# Editing a minibinder against a fatty acid-binding protein

The target is a eukaryotic fatty acid-binding protein.

Target sequence: MSDGFVGDYNLVTSENFDDFLKALGVGMILRKTAGALKPSFHVAKDGEDAFTFKSVSTFKTTEIKFKLGEEFEQKRMDGVLCKCVITKDGNKFIEEQKSDPPAKIVREFNGDELKIVCTCKDAVATRIYKRATK

Starting binder: MSELMREFLRLFEANRDAFADPSRDQFDVVERMMNELERKFPGITDDEIDDLIDLLARLVERLNEELRRQ

In silico complex, binder last:
């Protein structure tokens, strides 16, 4: 149960992701590039409150290693460095990106489904992943 | 083949090493490549940009598959 979210997931649906990226100020070429990709998402547990989230796509593999509640720095798709904190509330990992504009990414794990909701200003994107069968 | 496609392929080959390196941020490479095409071909349409980005993704996927077999 506590490790039920560990594993590999593939993107199935994506809604309003362009709007989210536009709200972040991401330029047209990068938005088109991101929109063409179907990343996989990989979760590992590195310790009691330590995790690795890895996103693998054609043009970019990103990896963050973090401890719950501890601030860390990551590089956004557009190259902007931002300070982030991830906390856990039950089956949800809640990421606060302390940038201008700020962004929030909620990853909710329910069995074989991973639902990622990205919020920036008034933009709300929803991306659904399903656990990889192979 | 069109002048746009010929230049796209030239730019892909010029950046082949970057696309073959999974540790490299390739979004910057894609952006520079497409910005260069926009400068050289100011009449390029959004649909053509979309088509070229899709083609680039397939080329890079094929390149990575070939490298994995080795």
């Amino acid at each position: 149960m506590s490790d039920g979210f560990v594993g590999d997931y593939n993107l199935v649906t994506s809604e309003n992701f362009d709007d989210f990226l536009k709200a972040l100020g991401v330029g047209m070429i990068l938005r088109k590039t991101a929109g063409a990709l179907k990343p996989s998402f990989h979760v590992a547990k590195d310790g009691e409150d330590a995790f690795t989230f890895k996103s693998v796509s054609t043009f970019k593999t990103t990896e963050i290693k973090f401890k719950l509640g501890e601030e860390f720095e990551q590089k956004r798709m557009d190259g902007v460095l931002c300070k982030c904190v991830i906390t856990k509330d039950g089956n949800k990992f809640i990421e606060e990106q302390k940038s201008d504009p700020p962004a929030k990414i909620v990853r909710e794990f329910n069995g074989d489904e991973l639902k990622i909701v990205c919020t920036c200003k008034d933009a709300v994107a929803t991306r659904i992943y399903k656990r990889a069968t192979k | 083949m069109s002048e746009l496609m010929r230049e796209f392929l030239r730019l892909f080959e010029a950046n082949r090493d970057a696309f073959a390196d999974p540790s490299r941020d390739q979004f910057d490479v894609v952006e520079r490549m497409m910005n260069e095409l926009e400068r050289k071909f100011p009449g390029i349409t959004d649909d053509e940009i979309d088509d070229l980005i899709d083609l680039l993704a397939r080329l890079v996927e094929r390149l990575n598959e070939e490298l994995r077999r080795q």

All structures and outcomes here are computed rather than measured, so read every effect on binding as a prediction.

## L to F at position 56

The binder's L56, in helix 3, rests against the target's loop residue F59. With phenylalanine in its place, predicted binding falls sharply, and the starting design remains the incumbent. F56 still meets F59, but binder F27 loses target A34, so the larger ring may shift how the binder sits.

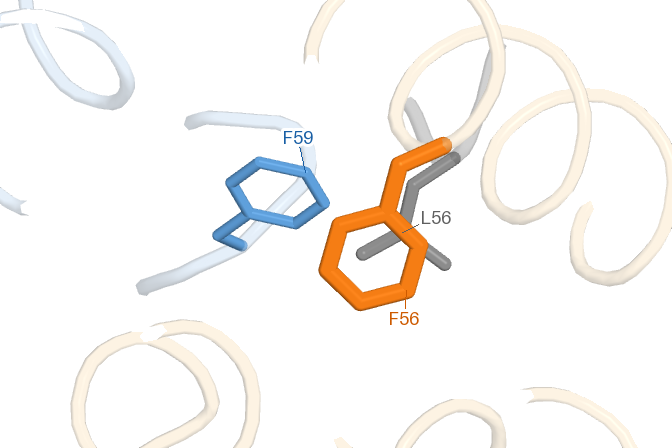
L to F at position 56 beside target F59, with the old side chain gray, the new one orange and the target blue. Each close-up shows one of several predicted models, with close polar atoms joined by dashes; only those that persist from model to model count as bonds in the text.

## E to V at position 31, E to Q at position 61

Binder E31, in helix 2, touches target I29 and L30, while E61, in helix 3, hydrogen-bonds to target T58. Together the edits hurt modelled binding and are dropped. V31 adds target T33, but Q61 only grazes T58, and neighbouring contacts rearrange. The lost hydrogen bond may matter, though neither edit is tested alone.

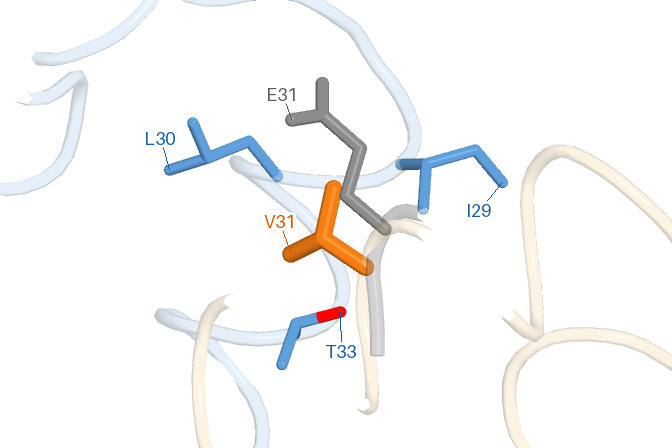
E to V at position 31, with target I29, L30 and T33.

## F to D at position 27, M to L at position 34

In helix 2, binder F27 spans target L30, T33, A34, L37, F59, K60 and M77, and M34 touches target I29. This pair appears to compromise predicted binding severely, so the incumbent stays. No reliable pose emerges. Burying a carboxylate among largely nonpolar residues is probably costly, although L34 may contribute.

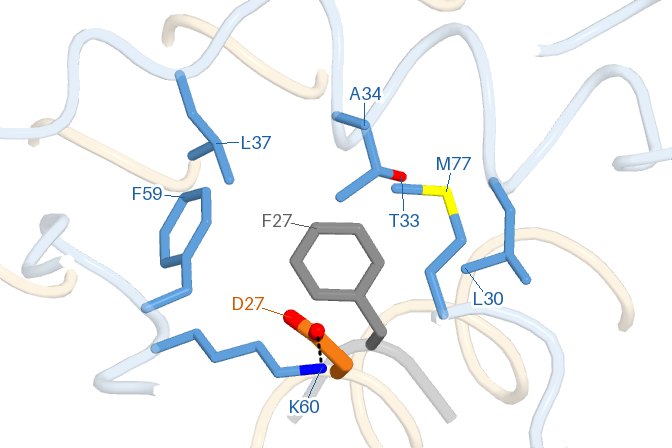
F to D at position 27, with target residues including L30, F59 and M77.

## F to S at position 19, I to M at position 49

Binder F19, in helix 1, leans on target F59, and I49, in helix 3, on target I29 and K32. The design is predicted to be far worse than the incumbent and is discarded. S19 makes no lasting contact, and M49 keeps only K32. Both sites give up hydrophobic packing, and either could explain the loss.

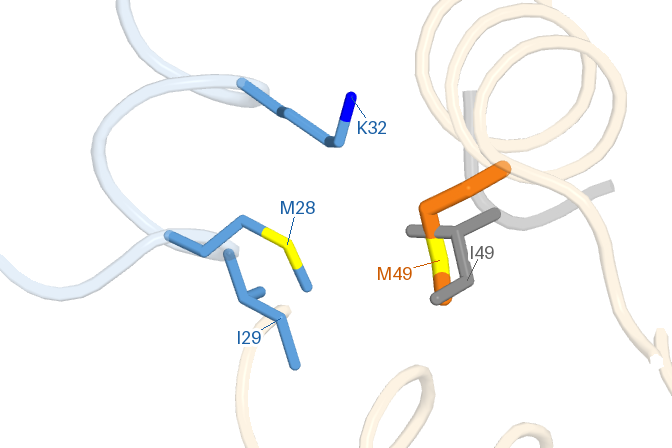
I to M at position 49, with target M28, I29 and K32.

## Q to P at position 26, I to V at position 49

Binder Q26, in helix 2, lies against target F59 and shares a backbone hydrogen bond with it; I49 meets target I29 and K32. Compared with the incumbent, this design shows a large loss of computed affinity and is not kept. P26 touches F59 without the hydrogen bond, and V49 falls short of I29. Proline's constrained backbone and valine's shorter reach are both plausible causes.

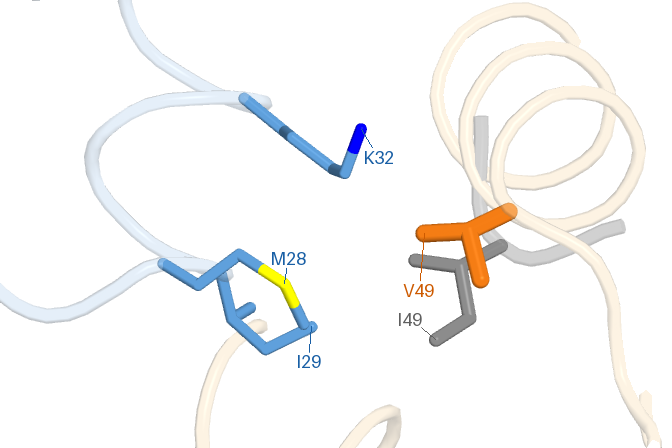
I to V at position 49, with target M28, I29 and K32.

## F to H at position 27

Binder F27 bridges the target's helix and the loops bearing F59 and M77. With histidine there, modelled engagement wanes, and the incumbent stands. H27 retains target L30, F59, K60 and M77 but loses T33, A34 and L37. A polar ring probably suits this greasy patch less well.

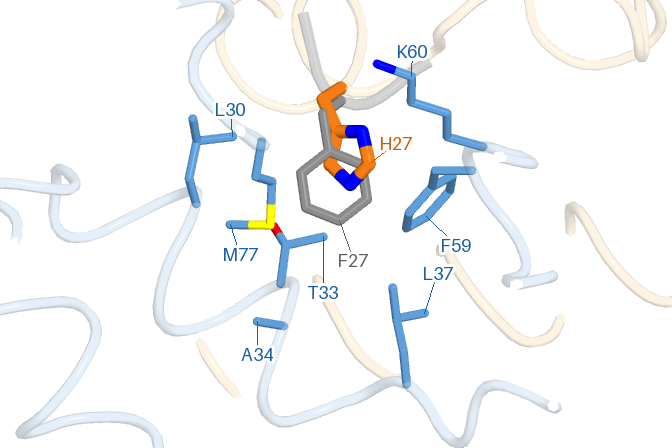
F to H at position 27, with target residues including T33, L37 and F59.

## I to V at position 53

Binder I53, in helix 3, sits against K32 and T33 on the target's helix. With valine in place, predicted binding falls, so isoleucine stays. V53 reaches only T33, which suggests that the missing carbon provides useful packing against K32.

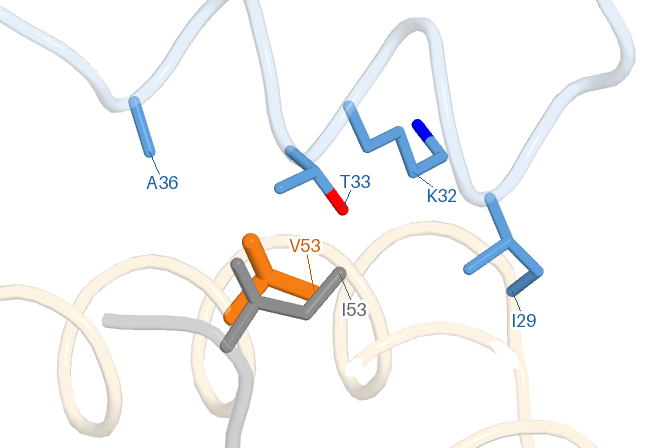
I to V at position 53, with target I29, K32, T33 and A36.

## I to Y at position 53

Tyrosine now replaces the same isoleucine beside target K32 and T33. The edit badly hurts modelled binding and is dropped. The binder cannot be placed with confidence, so there are no contacts to interpret, but the ring may simply be too large for the space between the helices.

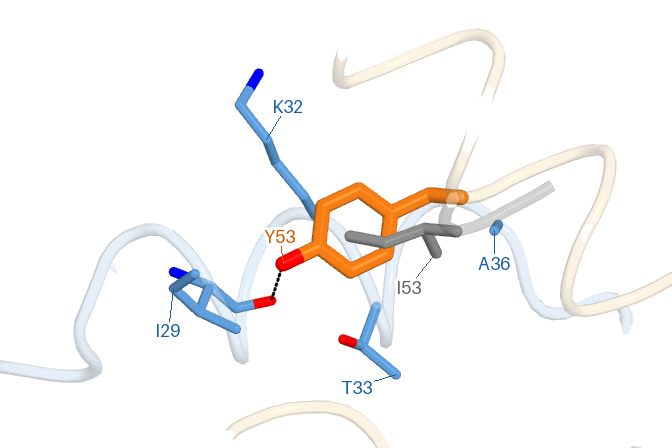
I to Y at position 53, with target I29, K32, T33 and A36.

## F to I at position 27, L to R at position 56

Binder F27 and L56 both touch target F59, with F27 also covering the nearby target helix. The edits appear to compromise predicted binding heavily, and neither is retained. Again the pose is uncertain. A charge beside F59 could be responsible, as could a poor fit of the branched isoleucine.

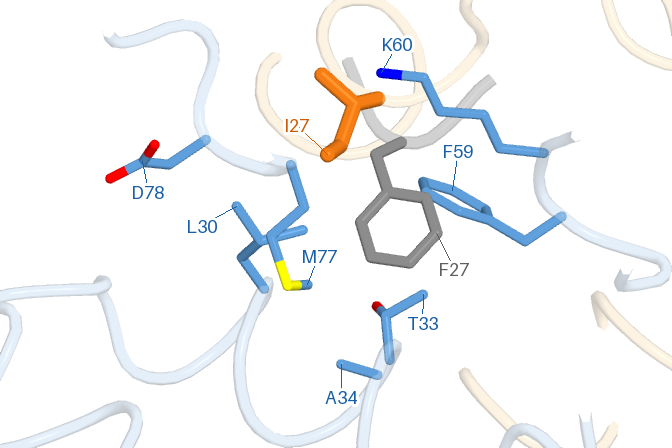
F to I at position 27, with target residues including L30, F59 and M77.

## I to F at position 49, V to I at position 60

Along helix 3, binder I49 contacts target I29 and K32, and V60 contacts target T58 and F59. The prediction is far worse than for the incumbent, which stays. Both new residues keep those partners, but binder I53 loses target K32. Extra bulk at either site may disturb the seating of the helix.

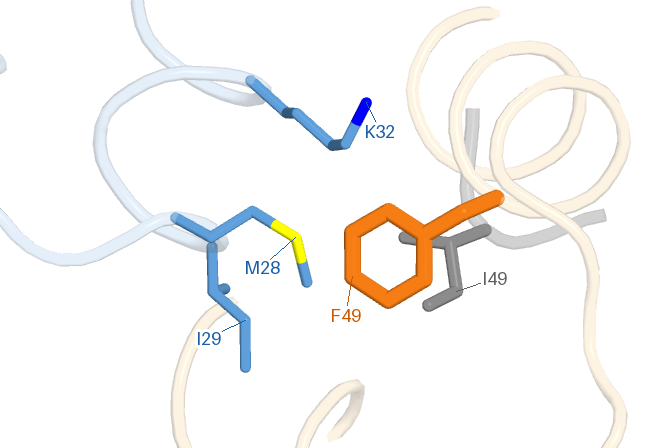
I to F at position 49, with target M28, I29 and K32.

## F to L at position 27, N to K at position 64

Binder F27 covers the patch from the target's helix to M77, whereas N64, in helix 3, hardly reaches target T58. This design shows a gain in predicted affinity and becomes the incumbent, carrying both edits forward.

L27 makes a smaller footprint, on target F59, K60 and M77, while K64 hydrogen-bonds to the backbone of T58. Binder D25 loses its packing with target K60, and binder Q26 its backbone bond to F59. Lysine's longer reach may outweigh these losses while leucine keeps position 27 hydrophobic, but the two contributions cannot be separated.

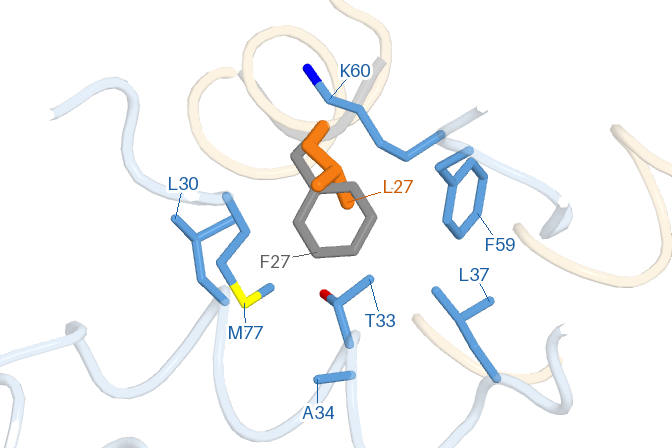
F to L at position 27, with target residues including F59, K60 and M77.

## I to D at position 49

In the new incumbent, binder I49 lies against target K32. With aspartate there, computed engagement weakens greatly, and the edit is discarded. No dependable pose results. Although the charge complements lysine, a short polar side chain probably cannot replace isoleucine's packing.

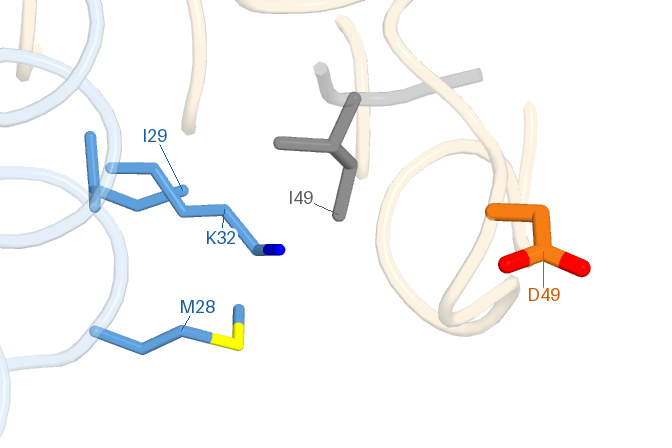
I to D at position 49, overlaid on the earlier design's pose, with target M28, I29 and K32.

## I to M at position 53

Binder I53 still contacts target K32 and T33. With methionine in place, predicted binding drops steeply, and the incumbent holds. M53 keeps both partners and adds target A36, and binder I49 gains target M28, so the contacts do not explain the loss. Taken with valine and tyrosine, this suggests a site sensitive to isoleucine's particular shape.

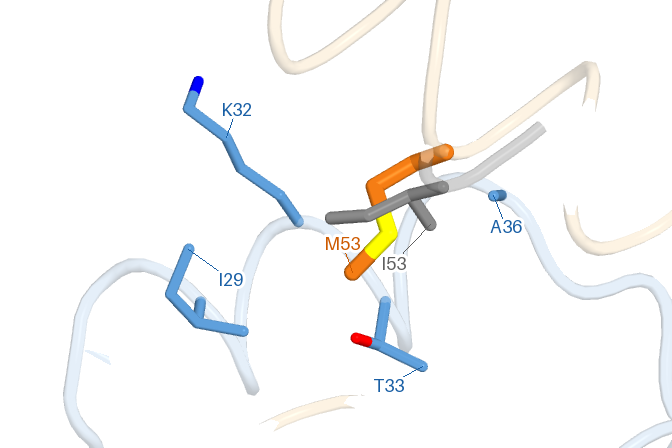
I to M at position 53, with target I29, K32, T33 and A36.

## V to S at position 30

Binder V30, in helix 2, adjoins target F59. Serine hurts modelled binding greatly and is not kept. S30 still touches F59, and binder L27 and I49 even gain contacts. The likely cost is chemical: a small hydroxyl-bearing side chain offers the aromatic ring less nonpolar cover than valine does.

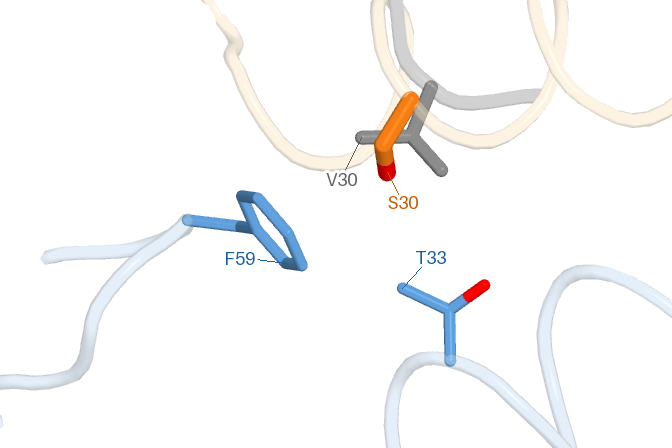
V to S at position 30, with target T33 and F59.

## I to E at position 49

Glutamate replaces binder I49 where it meets target K32. This appears to compromise predicted binding severely, leaving the incumbent unchanged. E49 keeps the contact and forms a salt bridge with K32, while binder D46 loses touch with that lysine. With binder D50 already nearby, another acid probably adds too little to repay the lost hydrophobic surface.

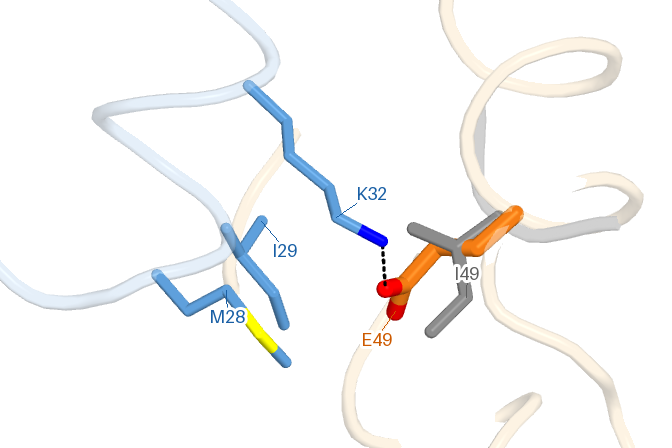
I to E at position 49, with target M28, I29 and K32.

## I to K at position 53, L to I at position 56

Binder I53 touches target K32 and T33, and L56 touches target F59. The design is predicted to be far worse than the incumbent and is set aside. It has no trustworthy pose. Lysine would bring a like charge toward K32 at an apparently shape-sensitive site, though the altered branching at 56 may also count.

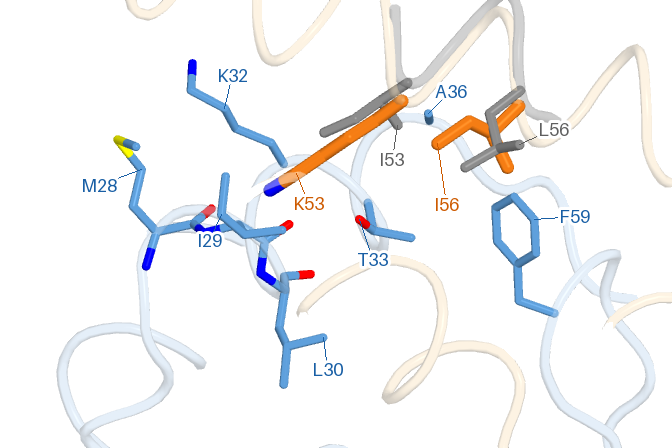
I to K at position 53 and L to I at position 56, overlaid on the earlier design's pose, with target residues including K32, T33 and F59.

## A to I at position 57

Binder A57, in helix 3, touches only target F59. With isoleucine there, the design gains predicted affinity and becomes the incumbent. I57 keeps F59 and extends to target A36, L37 and T58, although binder D46 loses target K32. The larger side chain seems to fill hydrophobic space that alanine leaves open between the target's helix and loop.

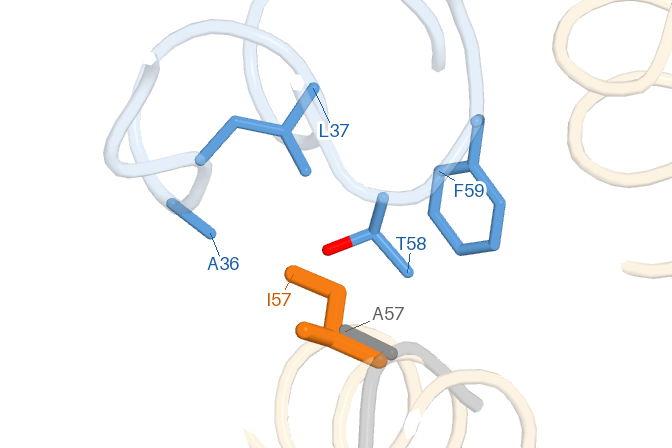
A to I at position 57, with target A36, L37, T58 and F59.

## The final design and what the target wants

The best design carries F to L at position 27, A to I at position 57 and N to K at position 64. It is predicted to bind far better than the starting design, and its interface is modelled with confidence.

Final sequence: MSELMREFLRLFEANRDAFADPSRDQLDVVERMMNELERKFPGITDDEIDDLIDLLIRLVERLKEELRRQ

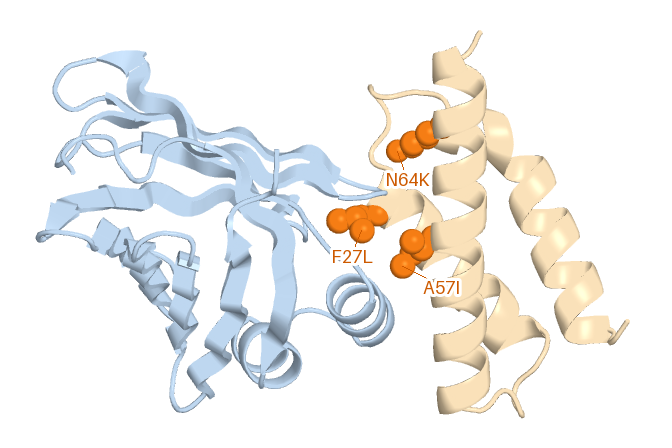
The final complex, with the target pale blue, the binder pale orange and side chains that differ from the start as orange spheres.

The predictions favor a nonpolar enclosure for target F59, built from binder F19, L27, V30, L56, I57 and V60, with Q26 alongside. Position 57 benefits from isoleucine in place of alanine, whereas 56 does much better with leucine than phenylalanine. Position 27 accommodates phenylalanine or, at least alongside K64, leucine.

Against the target's helix, they favor isoleucine at binder positions 49 and 53, with D50 supplying the salt bridge to target K32, and binder E31 and M34 covering target I29. At target T58, the best design offers long polar side chains, E61 and K64, as hydrogen-bond partners.

The predictions argue against polar replacements at binder positions 27 and 30, acids at 49, and shortening, lengthening or enlarging the side chain at 53. An added contact or salt bridge is not enough to improve modelled binding when it comes at the expense of a well-fitted hydrophobic residue.